# Review of a minibinder against a STAS domain-containing protein

The target was a STAS domain-containing protein from a Calditrichota bacterium.

Target sequence: MFRIEEDARGKMASLKLSGIMIDTDAMALNDRVRQLIGQGKKQIVFDLSEVRLMNSCFGLGILMACWSCLNRAGGELKLASPSAKVLHLLEITKLDQIFDIFDTVTEAKSSFGEELPV

Starting binder sequence: MSKKRWAEFIKRQLQGAMDIVEYLEENGEFGPEVYEMILDFLEELLEEARREDLDEELIEAIESFIKKLKRKLRRANQ

Predicted structure:
Amino acid sequence: MFRIEEDARGKMASLKLSGIMIDTDAMALNDRVRQLIGQGKKQIVFDLSEVRLMNSCFGLGILMACWSCLNRAGGELKLASPSAKVLHLLEITKLDQIFDIFDTVTEAKSSFGEELPV
Amino acid sequence: MSKKRWAEFIKRQLQGAMDIVEYLEENGEFGPEVYEMILDFLEELLEEARREDLDEELIEAIESFIKKLKRKLRRANQ
């Protein structure tokens, strides 16, 4: 079962993802990103720490769709805390050259060089 | 899932793949492995669009991009 937990502040939102990104249920992620963009949230972090499994068809496809809509809106997508399996998938597909990947959510948020949440 | 919702899903994924290829080409970081991964992804996307009997315009757009990438991959290997 795939789940999304949101924490949105200012121009930034972090989405904590959990479960398995291998079927069409993950489309809800792209829907949420589009909604966040409409709310002026264009600095988005995906926390991948609880994503167990991702495949090239729907998992990577949804990540590419999210990257695309943020890129078109002038925003940025950053990935944090991928498992070894997810990171390996990104590396062998060379999508690690597209996505900014960080060890922690805190590092990803700080990389925007923006106001802290105070 | 409705045909309209499936078509929207497929269009978003196709656009994502197209934008990533454009980004890679503009930034000069592009190996044959990325072309091959995106081709594999697009072939699965095409199969899904055909299985769901989506409109011909969308199917042709996917097919056209697949052909374009196959030509690019062949030239990069020469």
């Amino acid at each position: 079962m795939f789940r999304i937990e949101e924490d949105a502040r200012g121009k930034m939102a972090s989405l904590k993802l959990s479960g398995i990104m291998i079927d069409t249920d993950a489309m809800a992620l792209n829907d949420r990103v589009r909604q966040l963009i409409g709310q002026g949230k264009k600095q988005i972090v995906f926390d991948l720490s609880e994503v167990r499994l991702m495949n090239s068809c729907f998992g990577l496809g949804i990540l590419m769709a999210c990257w695309s809509c943020l890129n078109r809106a002038g925003g940025e997508l950053k990935l944090a805390s991928p498992s070894a399996k997810v990171l390996h998938l990104l590396e062998i597909t060379k999508l690690d050259q597209i996505f900014d990947i960080f060890d922690t959510v805190t590092e990803a948020k700080s990389s925007f060089g923006e106001e802290l949440p105070v | 899932m409705s045909k309209k919702r499936w078509a929207e899903f497929i269009k978003r994924q196709l656009q994502g793949a197209m934008d990533i290829v454009e980004y890679l080409e503009e930034n000069g970081e592009f190996g044959p492995e990325v072309y091959e991964m995106i081709l594999d992804f697009l072939e699965e996307l095409l199969e899904e669009a055909r299985r769901e009997d989506l409109d011909e315009e969308l199917i042709e757009a996917i097919e056209s991009f697949i052909k374009k990438l196959k030509r690019k991959l062949r030239r990069a290997n020469q």

All structures were modelled, and each mutation's effect on binding was calculated rather than measured.

1. The first mutant combined I20→R in the binder's first helix with V34→K in its second. I20 had rested against target M64, W67 and L95, and V34 against target K94. The pair was predicted to be severely damaging, and the starting design remained the current lead. No reliable complex emerged. Plausibly, arginine brought a charge into a hydrophobic patch while lysine faced another lysine, though either could have been responsible.

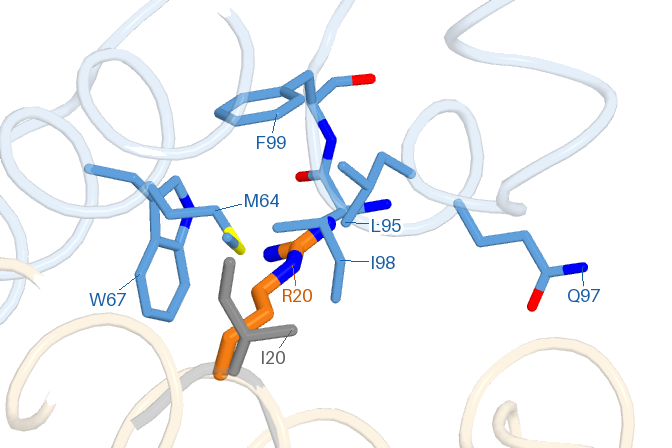
I20→R overlaid on the earlier pose near target M64, W67 and L95, with the old side chain gray, the new one orange and target residues blue. Each close-up shows one of several predicted models, with close polar atoms joined by dashes; the description keeps to bonds found in a majority of the models.

2. R12→S in the first helix was paired with E44→Y in the second. R12 had formed a hydrogen bond to target N30 and a salt bridge to D31, while lying against the like-charged R34; E44 had touched target C57. The mutant was inferior by the score and was dropped. S12 hydrogen-bonded to target R34, and Y44 still met C57. Losing the arginine's polar partners may have outweighed any relief from charge repulsion, although the tyrosine could also have contributed.

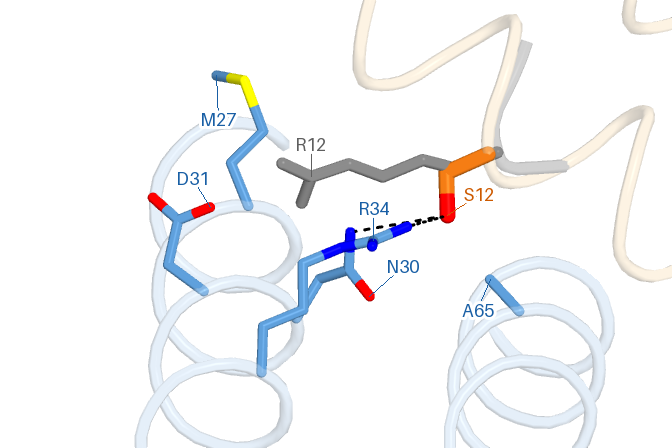
R12→S beside target N30, D31 and R34.

3. Q13→M changed a first-helix residue that had lain against target G61. The calculation favored it, and this mutant became the current lead. Methionine kept that contact and also reached target F58. A flexible, nonpolar side chain probably suited the aromatic ring and the shallow surface over glycine better than a polar amide did.

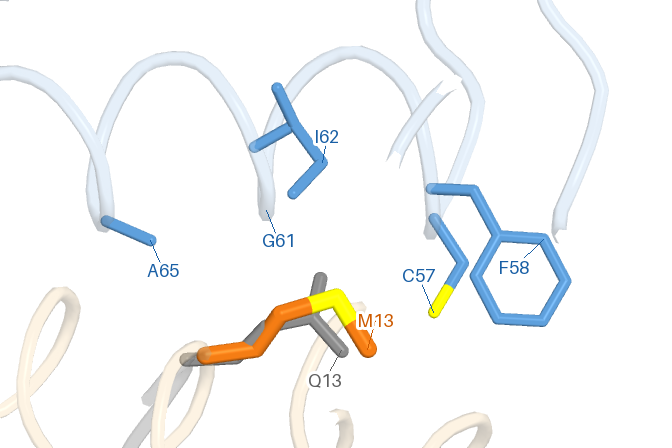
Q13→M with target F58, G61 and I62.

4. R5→F and F9→M came together, early in the first helix. R5 had touched target M27 and formed a salt bridge with D31; in the current lead, F9 had met target D23, M27, F58 and I62. The pair was expected to enhance affinity, and both mutations were carried forward. F5 lay against target T24 and M27, while M9 retained M27 and F58. Nonpolar cover around M27 may have repaid the lost salt bridge, but neither mutation was tested alone.

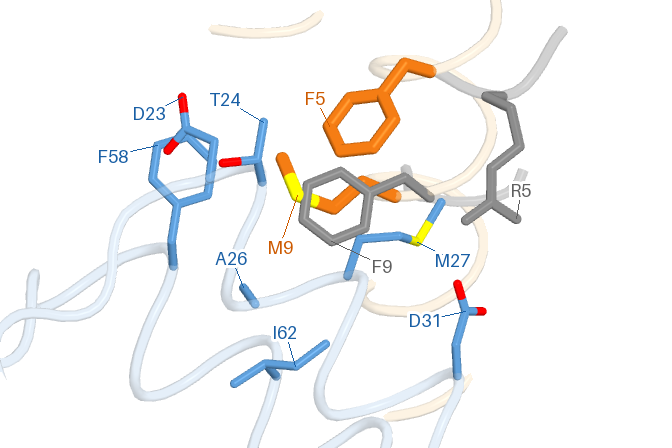
R5→F and F9→M near target T24, M27 and F58.

5. The next mutant carried M13→E and Y23→W, both in the first helix. M13 had contacted target F58 and G61, and Y23 had leaned on target W67. It was far inferior by the score and was discarded. The binder could not be placed with confidence. Burying a carboxylate beside F58 was a likely cost, although the bulkier tryptophan might also have fitted poorly.

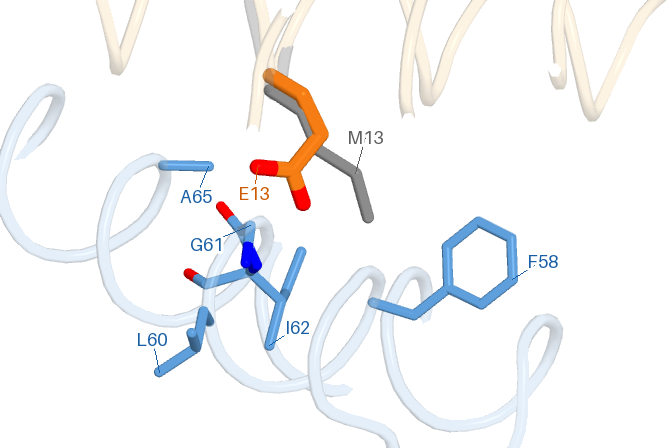
M13→E superimposed on the earlier pose, with target F58, G61 and I62.

6. D19→L replaced a first-helix aspartate that had rested on target S68, hydrogen-bonded to it and formed a salt bridge with target R72. This single mutation was expected to reduce affinity sharply, so D19 stayed. The modelling gave no dependable binding arrangement. Leucine, similar in shape but unable to make either polar interaction, presumably left the target's hydroxyl and positive charge without a partner.

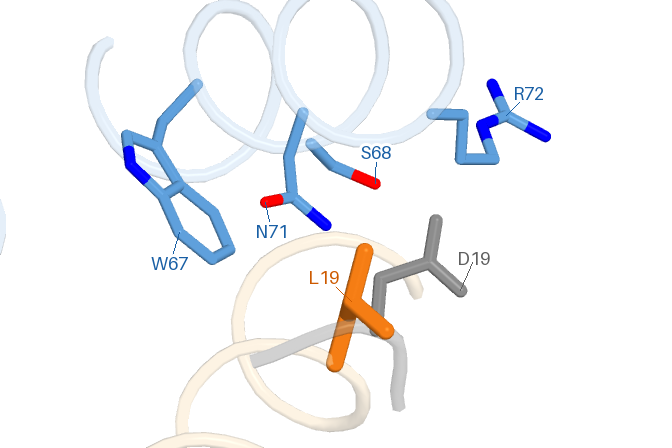
D19→L next to target S68 and R72.

7. G31→I, in the loop between the first two helices, accompanied M37→F in the second helix. G31 had made no persistent contact, whereas M37 had touched target T93 and L95. The combination was predicted to be advantageous and became the current lead. I31 reached target K94 and Q97, and F37 added target L60 and M64 to the methionine's contacts. Binder Q15 also met target R72. Both larger side chains appeared to bury more surface, so the gain could not be assigned to either.

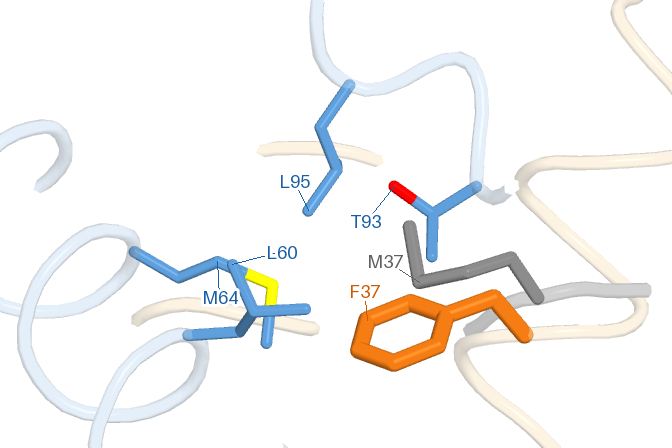
M37→F among target L60, M64, T93 and L95.

8. G16→Q and D19→M altered neighboring turns of the first helix. G16 had only grazed target M64, A65 and S68, while D19 had bonded to target S68 and R72. The calculation strongly disfavored the mutant, and it was set aside. Its position on the target was uncertain. Losing the aspartate might have sufficed, as in mutant 6, and glutamine may also have crowded the target helix.

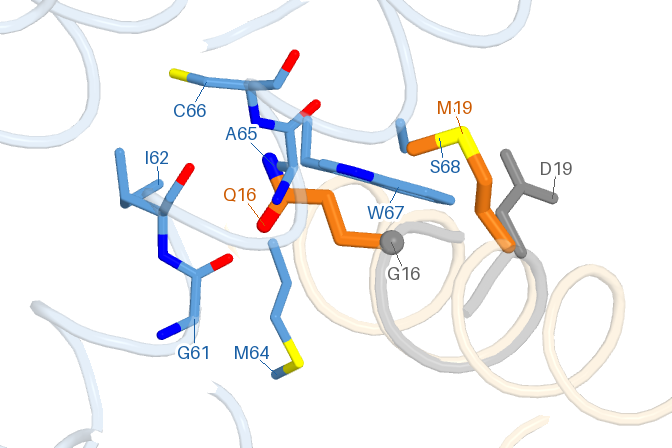
G16→Q and D19→M laid over the earlier pose, near target M64, A65 and S68.

9. M13→V was combined with G16→T. M13 had by now been contacting target F58, G61 and I62, and G16 had skimmed target M64, A65 and S68. A large reduction in affinity was expected, and neither mutation was kept. V13 made no lasting contact, while T16 pressed against the glycine's former neighbors. Binder I20 and L24 both lost target I98. Valine was probably too short for its patch, and threonine may have wedged the helices apart.

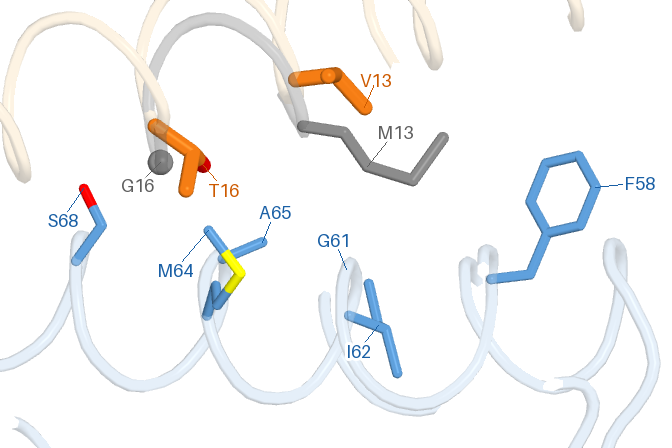
M13→V and G16→T facing target F58, G61, M64 and A65.

10. Q15→F and L24→K changed the middle and the far end of the first helix. Q15 had lain along target R72, and L24 against target I98. This mutant was markedly inferior by the score, leaving the current lead in place. F15 merely brushed target S68, and K24 still reached I98. The lost contact with R72, a charge beside the nonpolar isoleucine, or both could have accounted for the decline.

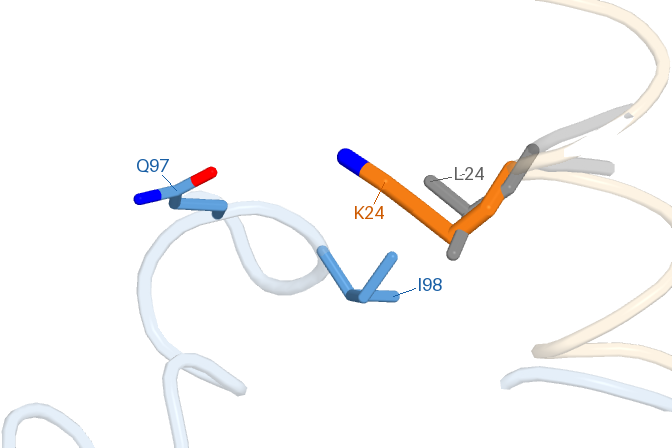
L24→K beside target Q97 and I98.

11. F5→P in the first helix came with E33→N near the start of the second. F5 had covered target D23, T24 and M27, and E33 had touched target K94. The pair was predicted to be highly damaging and was not retained. P5 kept only a glancing contact with M27, while N33 stayed against K94. Proline removed the aromatic surface and may have disturbed the helix; asparagine also gave up a possible attraction to the lysine.

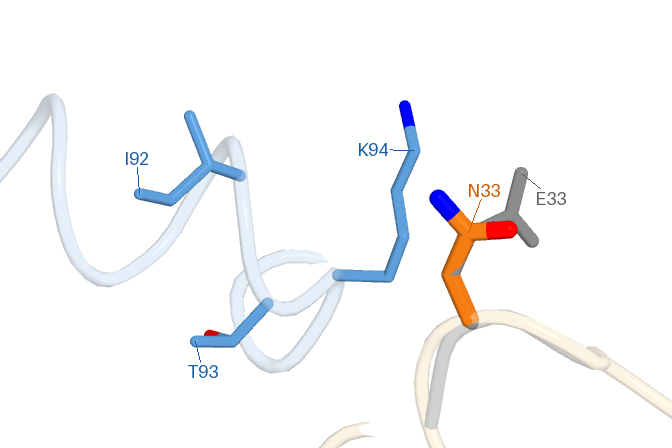
E33→N with target I92, T93 and K94.

12. M1→P changed the binder's N-terminal residue, which lay outside the helix and had touched target D23. It was predicted to be tolerated, with no clear gain, so the current lead kept M1. Proline made only faint contact with D23, which binder W6 now met, and binder Q15 lost target R72. The terminal side chain seemed to contribute little, or W6 made up for it.

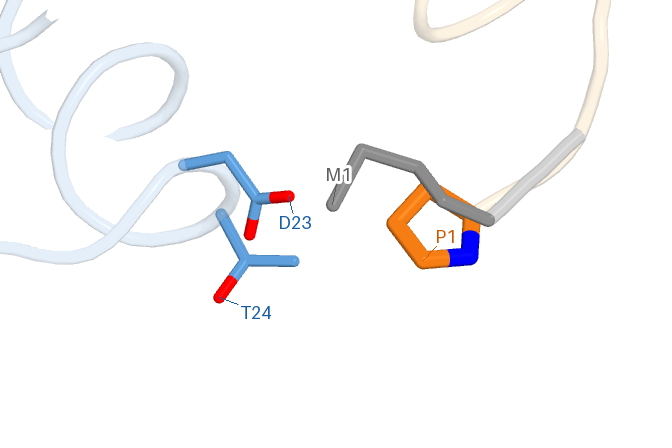
M1→P near target D23 and T24.

13. M13→L exchanged the methionine lying against target F58, G61 and I62 for another nonpolar residue. The mutant was about equal by the score, and methionine was retained. Leucine reached the same target residues; elsewhere, binder V34 gained target I98 and binder Q15 lost R72. This suggested that the site needed a hydrophobic side chain of sufficient reach, with no special role for sulfur.

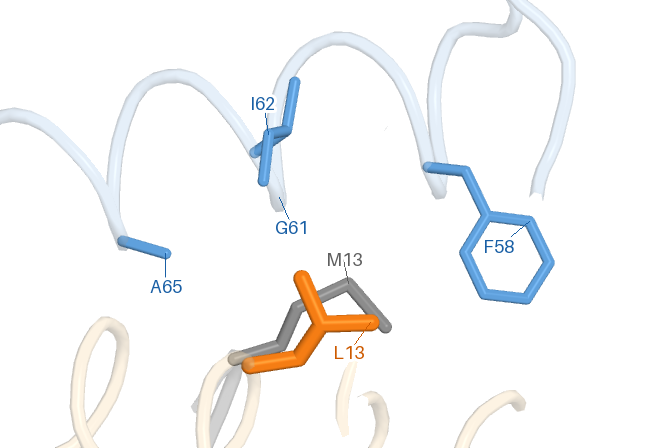
L13 and the original methionine (M13→L) beside target F58, G61 and I62.

14. G16→L in the first helix was joined by F41→M in the second. G16 had lightly touched target M64, A65 and S68, and F41 had sat against target C57, G61 and M64. The pair was heavily disfavored by the calculation and went no further. No trustworthy bound structure was obtained. Leucine may have lacked room, and methionine may have covered the surface over G61 less well than a flat ring.

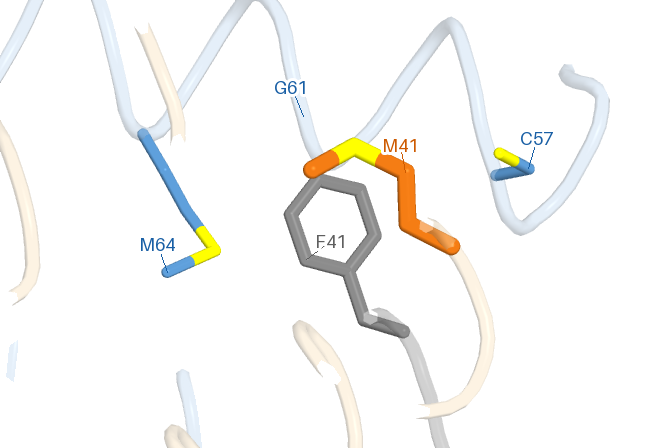
F41→M with target C57, G61 and M64.

15. E44→F replaced the second-helix glutamate that had contacted target C57. It was expected to reduce affinity greatly, and E44 stayed. The prediction did not settle on a convincing complex, and the contacts did not explain why. Tyrosine had remained against C57 in mutant 2, with a milder penalty in an earlier design, so aromatic bulk alone was an unconvincing reason.

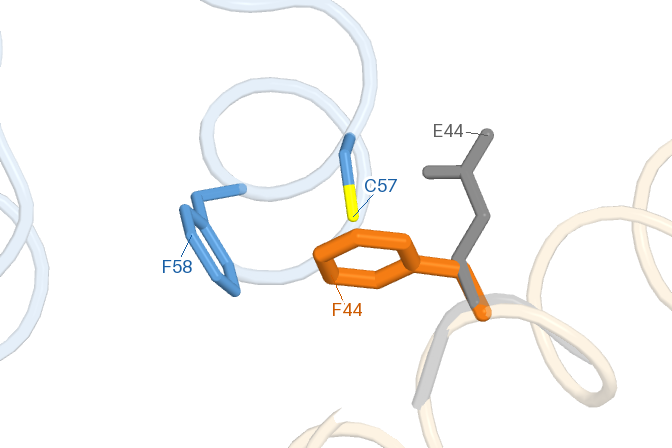
E44→F placed on the earlier pose, beside target C57 and F58.

16. G16→M and D19→S replaced the glycine that had skirted target M64, A65 and S68 and the aspartate that had engaged target S68 and R72. By the score, the mutant was greatly inferior to the current lead, which was kept. Its contacts could not be read reliably. Serine could offer a hydrogen bond but no salt bridge, and methionine may have been too large for the gap between the helices.

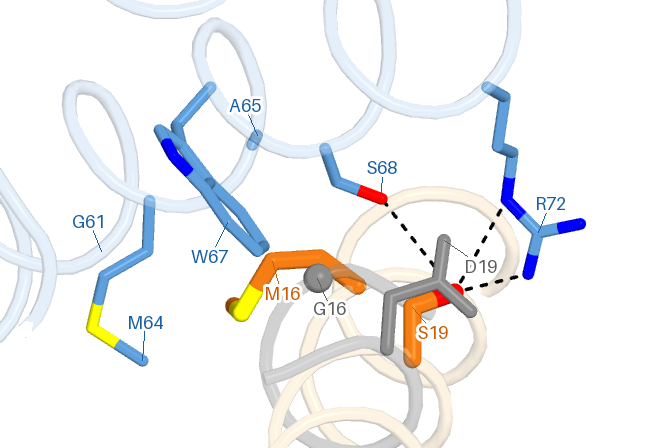
G16→M and D19→S near target M64, A65, S68 and R72.

17. R12→D and G16→H lay one turn apart in the first helix. R12 had touched target M27 and R34 and bonded to N30 and D31, while G16 had just reached target M64, A65 and S68. Severe damage was predicted, and both mutations were dropped. The binding geometry was unresolved. Aspartate might have attracted R34 but would probably have repelled D31, and histidine again put bulk where there seemed to be little space.

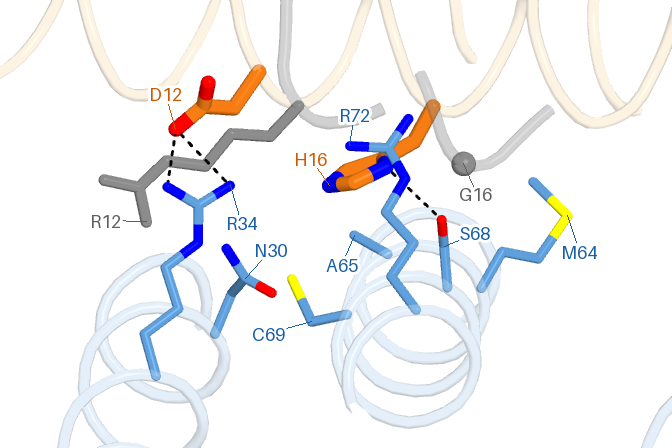
R12→D and G16→H with target N30, R34, A65 and S68.

18. L24→E in the first helix was paired with E33→R in the second. L24 had contacted target I98, and E33 target K94. The calculation disfavored the pair by a wide margin, and it was not adopted. Both contacts persisted, R33 hydrogen-bonded to the backbone of target I92, and binder I38 reached target M64. These additions were perhaps outweighed by placing a carboxylate beside I98, a positive charge beside K94, or both.

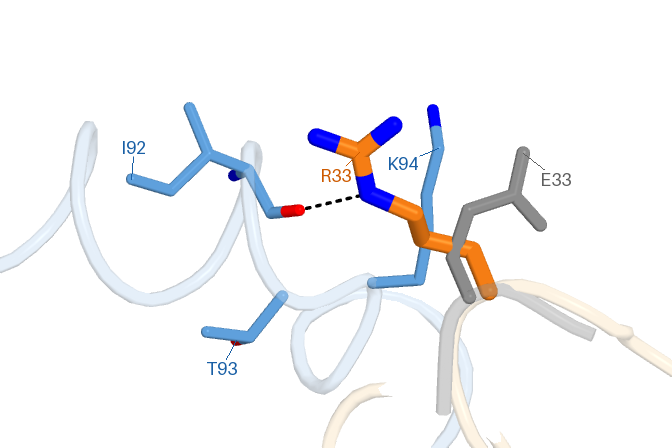
E33→R beside target I92, T93 and K94.

The best design overall was mutant 7, which carried R5→F, F9→M, Q13→M, G31→I and M37→F. It was far superior to the starting design by the score, and its interface was predicted with confidence.

Final binder sequence: MSKKFWAEMIKRMLQGAMDIVEYLEENGEFIPEVYEFILDFLEELLEEARREDLDEELIEAIESFIKKLKRKLRRANQ

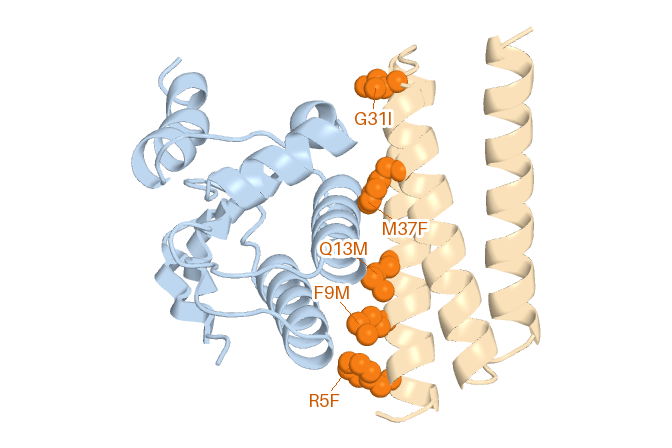
The final complex, with the target pale blue, the binder pale orange and side chains that differ from the start shown as orange spheres.

The predictions favored a broad nonpolar face spread over two binder helices. The clearest preference was for methionine or leucine at position 13, against target F58, G61 and I62. F5 with M9, near target D23 and M27, was favored as a pair, as was I31 with F37, which together reached target K94, Q97, L60 and M64. Binder I20, Y23, L24 and F41 completed this face over target M64, W67, I98 and C57, though none was mutated alone.

The favored designs also kept complementary charges: binder D19 opposite target S68 and R72, R12 opposite N30 and D31, and E33 near K94. Of these, only D19 was supported by a single mutation. E44 was preferred to phenylalanine for unclear reasons, whereas position 1 tolerated proline. Every mutant that enlarged G16 fared far worse, always alongside a second mutation, so glycine remained the safest choice there. With the same caution about paired mutations, the predictions argued against charges at binder positions 13, 20 and 24, positive residues facing target K94, and proline at position 5.